# Fitting a nanobody to a helical patch on a pterin diphosphokinase

A helical surface that mixes leucines with charged and amide side chains poses a double problem: a binder must cover the hydrophobic groups without stranding polar ones away from water. Here that surface belongs to 2-amino-4-hydroxy-6-hydroxymethyldihydropteridine diphosphokinase from Pseudoxanthomonas. All structures and binding outcomes below are predicted by computer, not measured in a laboratory.

Target sequence: MSEREAAHYLLLLGSAREDAALRVAQARDGLSSLGQIVAVSEVVSGPSVSPGDPHVYANQALRLASPLARDDLNLALKQLEYQLGRRPGDASCAIDIDLAREYDDAGALRWENPAKLAHRLFLDLAAQVQPERA

Starting nanobody: QVQLQESGGGLVQAGGSLRLSCAASGTSISTYVMGWYRQAPGKERELVAGITINGDTAYADSVKSRFTISRDNAKNTVYLQMNSLKPEDTAVYYCAAMTIDPGVSMYWGQGTQVTVSS

Predicted structure:
């Protein structure tokens, strides 16, 4: 009974394809094999945060409760992106699933990748799904 | 049902190199995410290096640039090239195969000891 306590992870989903909202929804469905989705943000469509990228993106944050350790989850996310159609070198992003934060079971921040949260858009989405009792 | 057999472990002086091999049988590894994990005494098992079915890799920060994972699906084998070894790399090294569909499943080898003397 010393099973790992589920950690909570902030994930950032994004797609630049014409069916981006559908692709983001498909990513949410795939994530259910890796844990339980416990919160989702709104989906926001808008121009890329990257200068010079002409694509329109759909973006969503979610919080996933998962028994996987962070590094194992990140490896599984790379595989899931590939299964959902991500290919290196594509002109537009089919799907991104970025691991941005880990929280403990009390809701306190344990780890963060600040590069994934550098833009206000992602900070605003993250705020919609962060644990209440940090 | 995949079965994994590690080899290539042993004793090496700091600064040296070893190459671990993981021979798989029972099924093809072409549809598995493959990984190398290690466990030192009194510590939790940790991911060292992983490689997806399409060849994307991930490495623990402590081994980045020193270790290289590769896969040879035709030989049903995964490798870990370990260079510039340090005493803190001493551990039992395990090969693992992971699937994520329909849920996460992990299949483990028996492990091979790597000991790095100063």
């Amino acid at each position: 009974m010393s099973e790992r306590e589920a950690a909570h992870y902030l994930l950032l989903l994004g797609s630049a394809r014409e069916d981006a909202a559908l692709r983001v929804a498909q990513a949410r469905d795939g994530l259910s094999s890796l844990g339980q989705i416990v919160a989702v943000s709104e989906v926001v469509s808008g121009p890329s945060v990257s200068p010079g990228d002409p694509h329109v993106y759909a973006n969503q944050a979610l919080r996933l409760a998962s028994p996987l350790a962070r590094d194992d989850l990140n490896l599984a996310l790379k595989q899931l992106e590939y299964q959902l159609g991500r290919r290196p070198g594509d002109a537009s992003c089919a799907i991104d699933i970025d691991l941005a934060r880990e929280y403990d079971d009390a809701g306190a921040l344990r780890w963060e990748n600040p590069a994934k949260l550098a833009h206000r858009l992602f900070l605003d989405l993250a705020a919609q799904v962060q644990p209440e009792r940090a | 049902q995949v079965q994994l057999q590690e080899s290539g472990g042993g004793l090496v002086q700091a600064g040296g190199s070893l190459r671990l091999s993981c021979a798989a049988s029972g099924t093809s590894i072409s549809t598995y995410v493959m990984g190398w994990y290690r466990q030192a005494p009194g510590k939790e098992r940790e991911l060292v290096a992983g490689i997806t079915i399409n060849g994307d890799t991930a490495y623990a920060d402590s081994v980045k640039s020193r270790f290289t994972i590769s896969r040879d699906n035709a030989k049903n084998t995964v490798y870990l090239q370990m260079n510039s070894l340090k005493p803190e790399d001493t551990a039992v090294y395990y090969c693992a195969a992971m699937t994520i569909d329909p849920g996460v499943s992990m299949y483990w080898g028996q492990g091979t000891q790597v000991t790095v003397s100063s």

Numbering is sequential along each chain rather than following an antibody scheme. The starting nanobody lies across the target helix carrying Asp72, Leu75, Lys78 and Gln79, and its CDR3 reaches toward target Ser33, Leu34 and Leu68. Each design makes replacements in the incumbent, the best nanobody so far, and is compared with it.

## Design 1: p.Val33Ile and p.Ala58Leu

After p.Val33Ile in CDR1 and p.Ala58Leu in CDR2, the predicted affinity is higher. Ile33 keeps valine's contacts with target Leu75 and Gln79. Ala58 meets only target Lys78, whereas Leu58 also reaches Asn74 and Leu75. Wider coverage of the helix plausibly outweighs the contacts lost from binder Leu47 to Leu75 and Ile100 to Gln83, though neither replacement is tested alone. This design becomes the incumbent.

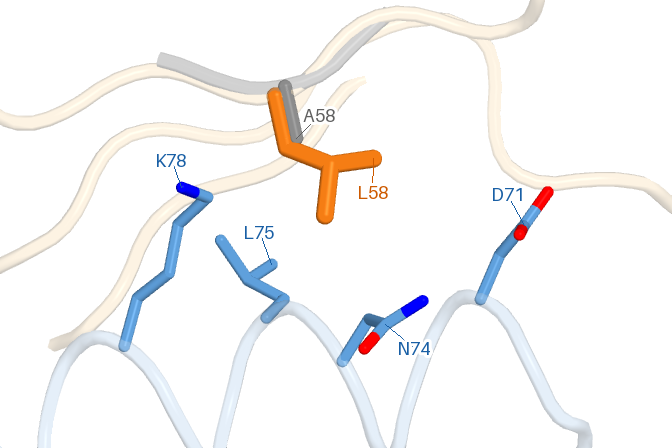
The p.Ala58Leu replacement beside target Asn74, Leu75 and Lys78, with the old side chain gray, the new one orange and target residues blue. Each close-up shows one of several predicted models, with close polar atoms joined by dashes; some don't hold up in repeat predictions, and the text doesn't count them.

## Design 2: p.Thr52Lys and p.Ile53Arg

Relative to the incumbent, the design with p.Thr52Lys and p.Ile53Arg probably binds far worse. In CDR2, Thr52 rests against target Lys78 and Gln79, while Ile53 touches Gln79 and hydrogen-bonds to it through the backbone. The variant cannot be placed reliably. Two long side chains may crowd this spot, and their positive charges may repel Lys78.

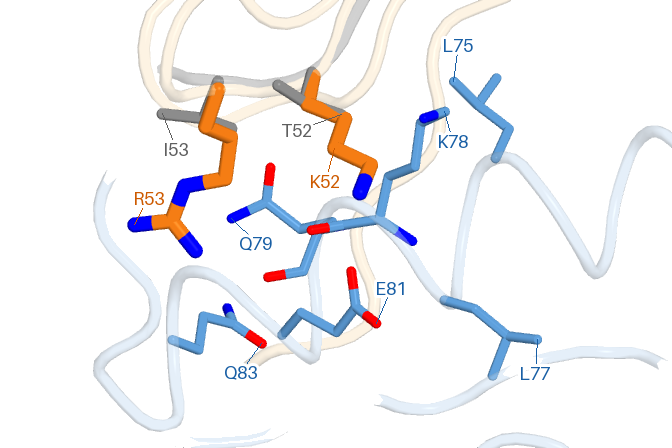
The p.Thr52Lys and p.Ile53Arg replacements laid onto the incumbent's pose, near target Lys78 and Gln79.

## Design 3: p.Ile51Met and p.Ile53Ala

Together, p.Ile51Met and p.Ile53Ala appear inconsequential for predicted binding. CDR2 residue 51 only grazes target Leu75 in either form. Ala53 gives up packing against target Gln79 but keeps the backbone hydrogen bond, and binder Thr31 adds another. Other contacts shift both ways, and isoleucine's bulk at 53 seems dispensable. The incumbent stays.

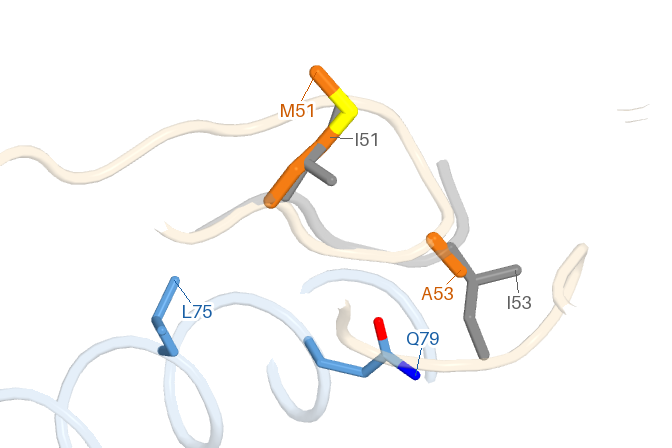
The p.Ile53Ala and p.Ile51Met replacements with target Leu75 and Gln79.

## Design 4: p.Leu58Ala and p.Gly103Leu

After p.Leu58Ala and p.Gly103Leu, the computed affinity is much lower. Alanine surrenders leucine's packing against target Asn74, Leu75 and Lys78, while Leu103 in CDR3 remains marginal, skimming target Ser32 and Ser33. Binder Val104 gains a backbone hydrogen bond to Ser33, but Ile100 loses target Ala76. Both thinner helix coverage and the loss of a flexible glycine could contribute.

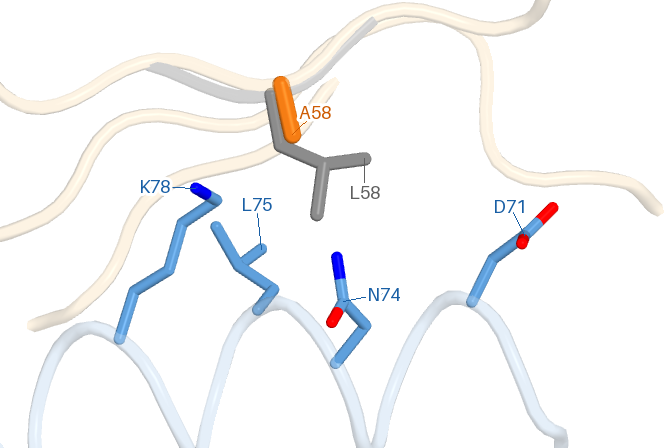
The p.Leu58Ala replacement facing target Asn74, Leu75 and Lys78.

## Design 5: p.Thr52Gln and p.Val104Met

With p.Thr52Gln and p.Val104Met, the nanobody probably binds far worse than the incumbent. Thr52 normally sits against target Lys78 and Gln79, and Val104 in CDR3 against target Leu34 and Leu68. No dependable pose emerges. Both replacements exchange a compact, branched side chain for a longer, flexible one, which either site might struggle to accommodate.

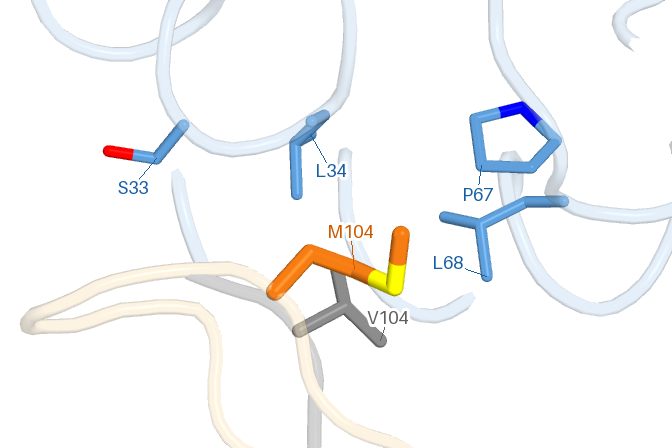
The p.Val104Met replacement near target Leu34 and Leu68.

## Design 6: p.Ile33Leu and p.Pro102Gly

The pair p.Ile33Leu and p.Pro102Gly appears to make little difference to predicted binding. Leu33 covers target Leu75 and Gln79 just as its isomer does, and CDR3 residue 102 only brushes target Ser33 before and after. Binder Ile100 loses target Ala76 without evident cost. The incumbent is retained.

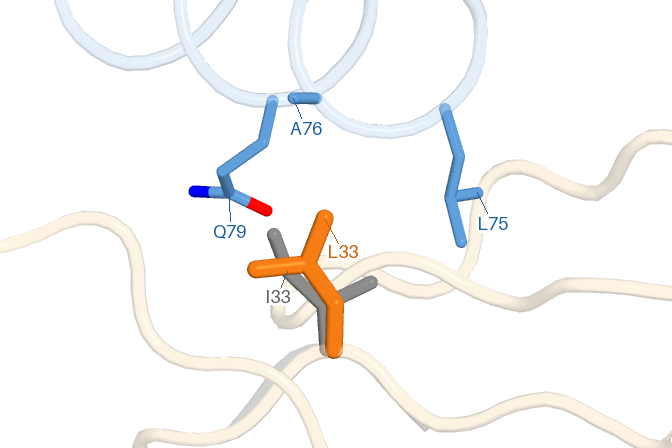
The p.Ile33Leu replacement beside target Leu75, Ala76 and Gln79.

## Design 7: p.Leu58Phe and p.Val104Arg

After p.Leu58Phe and p.Val104Arg, the modelled affinity drops sharply. The variant has no trustworthy pose, so its new contacts are unknown. A rigid ring may not fit where Leu58 meets target Asn74, Leu75 and Lys78, and arginine brings length and charge where Val104 meets target Leu34 and Leu68. Either could be responsible.

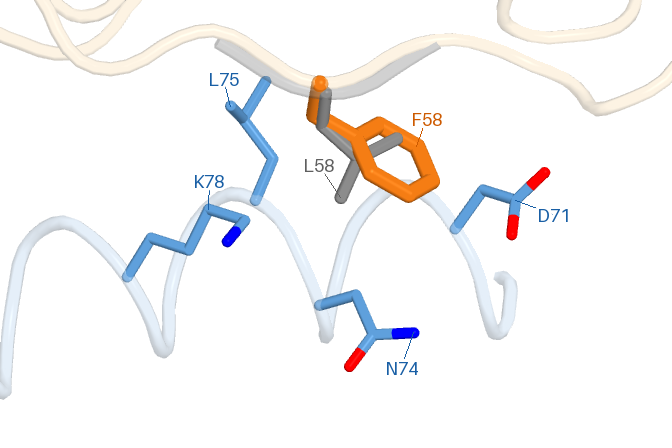
The p.Leu58Phe replacement laid onto the incumbent's pose, near target Asn74, Leu75 and Lys78.

## Design 8: p.Ile53Gln and p.Ile100Ser

Relative to the incumbent, the design with p.Ile53Gln and p.Ile100Ser probably binds much more weakly. Its position on the target is uncertain. Ile100 in CDR3 normally nestles among target Leu34, Ala76, Gln79 and Leu80, a largely hydrophobic patch that small, polar serine would cover poorly. Lengthening residue 53 beside target Gln79 may also hurt.

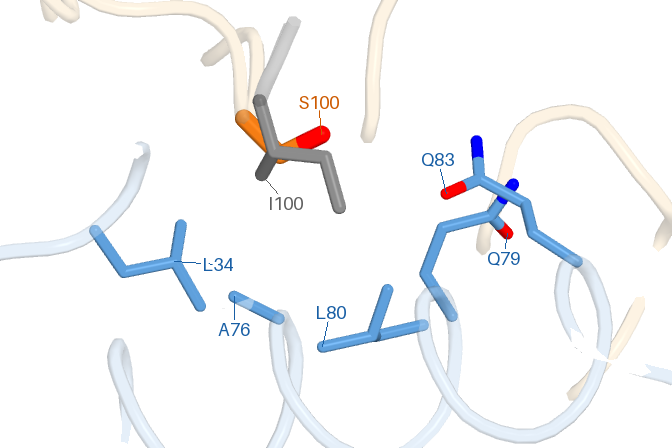
The p.Ile100Ser replacement among target Leu34, Ala76, Gln79 and Leu80.

## Design 9: p.Thr52Asp and p.Ile100His

Together, p.Thr52Asp and p.Ile100His appear strongly detrimental to predicted binding. Aspartate might in principle pair with target Lys78, which Thr52 touches, but no convincing complex forms. Burying its charge could be costly, and histidine's flat, polar ring seems a poor substitute for isoleucine against target Leu34 and Leu80.

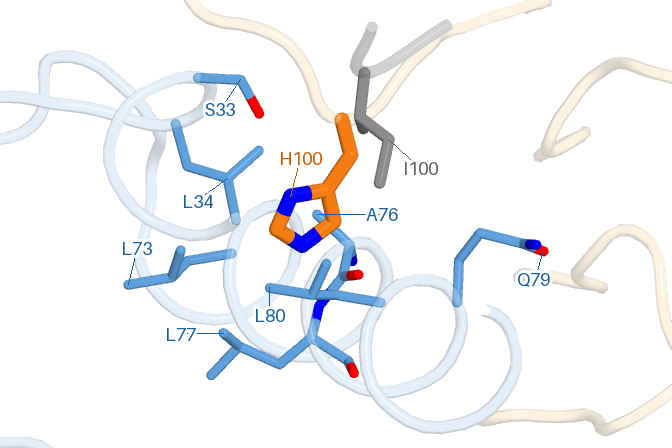
The p.Ile100His replacement laid onto the incumbent's pose, near target Leu34, Ala76 and Leu80.

## Design 10: p.Leu58Ala and p.Gly103Arg

After p.Leu58Ala and p.Gly103Arg, the expected affinity is far lower. Alanine again removes the side chain that spans target Asn74, Leu75 and Lys78. Unlike design 4, which differs only at residue 103, this variant yields no reliable pose. Arginine may therefore be more disruptive than leucine where glycine grazes target Ser33.

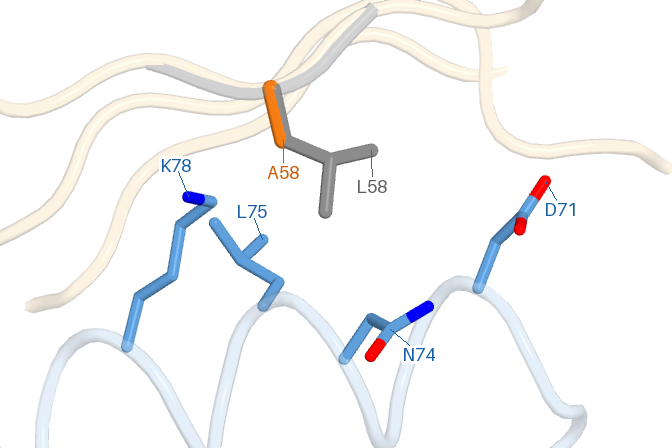
The p.Leu58Ala replacement laid onto the incumbent's pose, beside target Asn74, Leu75 and Lys78.

## Design 11: p.Ile100Asn and p.Gly103Leu

With p.Ile100Asn and p.Gly103Leu, the nanobody probably binds far worse than the incumbent. Its placement is unresolved. Leu103 still allows a pose in design 4, so suspicion falls more on Asn100, whose amide would face target Leu34 and Leu80 in place of hydrocarbon. A joint effect remains possible.

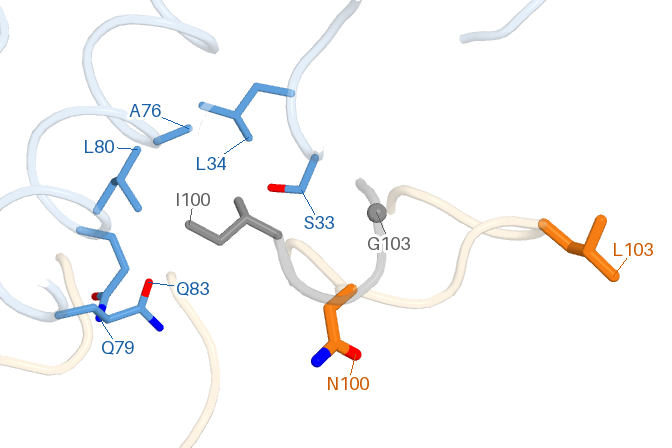
The p.Ile100Asn and p.Gly103Leu replacements laid onto the incumbent's pose, near target Ser33, Leu34 and Leu80.

## Design 12: p.Ile53Thr and p.Met106Arg

The pair p.Ile53Thr and p.Met106Arg appears beneficial to predicted binding. Thr53 preserves isoleucine's packing and backbone hydrogen bond with target Gln79, and its hydroxyl allows a further hydrogen bond. In CDR3, Met106 has no lasting target contact, whereas Arg106 forms a salt bridge with target Asp72. Binder Leu47 also regains target Leu75, and Leu58 reaches Asp71. Either new polar pairing could explain the gain, and both replacements pass into the new incumbent.

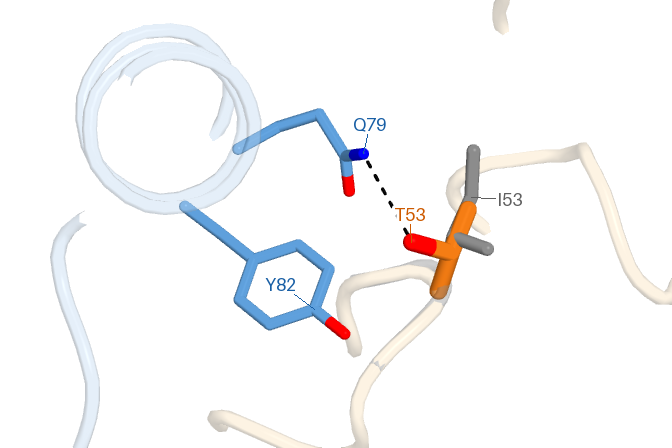
The p.Ile53Thr replacement beside target Gln79 and Tyr82.

## Design 13: p.Ile33Tyr and p.Leu58Gln

After p.Ile33Tyr and p.Leu58Gln, the predicted affinity is about the same. Tyr33 adds target Ala76 to isoleucine's contacts. Gln58 keeps most of leucine's packing and hydrogen-bonds to target Asn74 and the backbone of Asp71 and Leu75, while binder Asp56 gains a salt bridge with target Lys78. However, binder Met98 and Ile100 lose Ala76, and Val104 loses target Leu34. Gains and losses may cancel, and the incumbent stands.

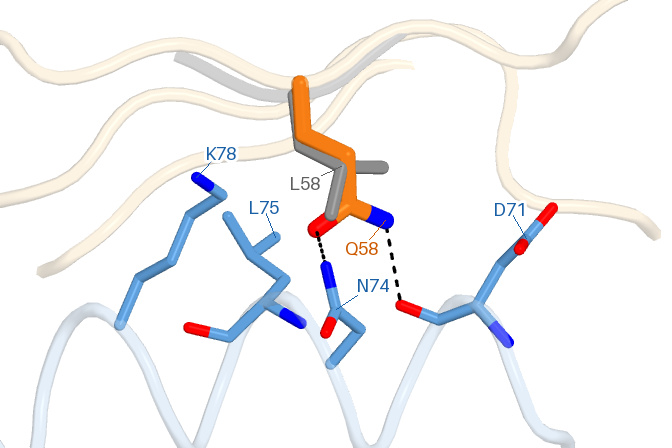
The p.Leu58Gln replacement with target Asp71, Asn74, Leu75 and Lys78.

## Design 14: p.Gly50Ala and p.Asn54Phe

Relative to the incumbent, the design with p.Gly50Ala and p.Asn54Phe probably binds far worse. Both CDR2 residues gain contacts: Ala50 presses on target Leu75, which glycine only grazes, and Phe54 extends asparagine's contact with target Tyr82 to Lys78 and Gln79. Yet binder Leu47 loses Leu75, and Thr52 loses both Lys78 and Gln79. The added bulk may lift these neighbors off the helix.

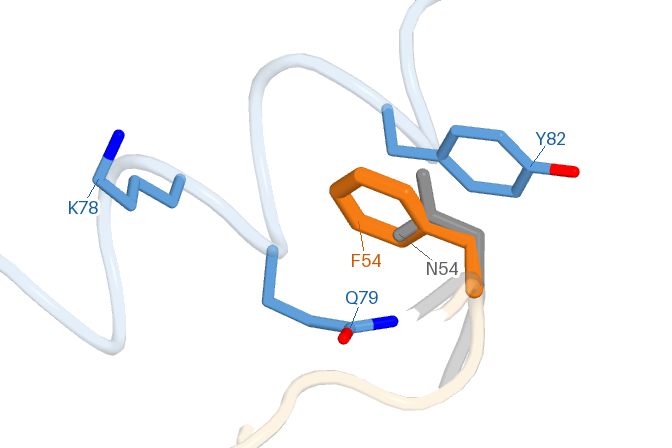
The p.Asn54Phe replacement near target Lys78, Gln79 and Tyr82.

## Design 15: p.Gly50Gln and p.Arg106Pro

Together, p.Gly50Gln and p.Arg106Pro appear severely detrimental to predicted binding. No credible pose results. Proline cannot make arginine's salt bridge with target Asp72 and may distort CDR3, while glutamine could crowd the space between Gly50 and target Leu75.

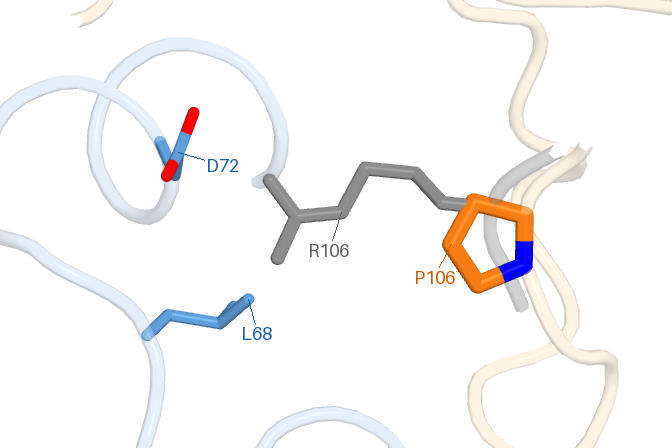
The p.Arg106Pro replacement laid onto the incumbent's pose, near target Leu68 and Asp72.

## The resulting nanobody

Design 12 is the best overall, carrying p.Val33Ile, p.Ile53Thr, p.Ala58Leu and p.Met106Arg. It has a confidently modelled interface and is predicted to bind far better than the starting nanobody.

Final sequence: QVQLQESGGGLVQAGGSLRLSCAASGTSISTYIMGWYRQAPGKERELVAGITTNGDTLYADSVKSRFTISRDNAKNTVYLQMNSLKPEDTAVYYCAAMTIDPGVSRYWGQGTQVTVSS

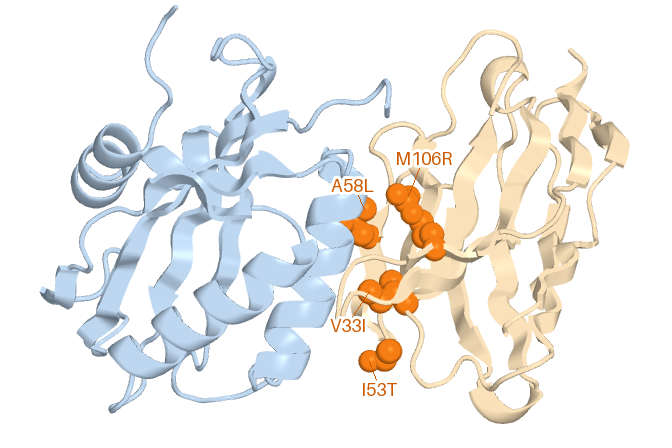
The whole final complex, with the target pale blue, the binder pale orange and side chains that differ from the start as orange spheres.

## What this target wants from a binder

The predictions favor close-fitting hydrophobic coverage with well-placed polar partners, although paired replacements leave individual contributions uncertain. Binder Ile33, Leu47, Leu58 and Met98 surround target Leu75. Position 33 also accepts leucine or tyrosine, and position 58 seems to suit a medium-length side chain, leucine or glutamine. In CDR3, Ile100 covers target Leu34, Ala76 and Leu80, while Val104 meets Leu34 and Leu68.

For the polar groups, the predictions favor compact threonines at binder positions 52 and 53 beside target Gln79, Asn54 against target Tyr82, and Tyr37 with Arg106 engaging target Asp72.

The changes to avoid, because they occur only in designs predicted to bind far worse, are polar residues at binder position 100, long or charged ones at 52, long ones at 53 or 104, a return to alanine or a phenylalanine at 58, proline at 106, and added bulk at 50, 54 or 103. In these models, a new contact seems worthwhile only when the surrounding packing survives.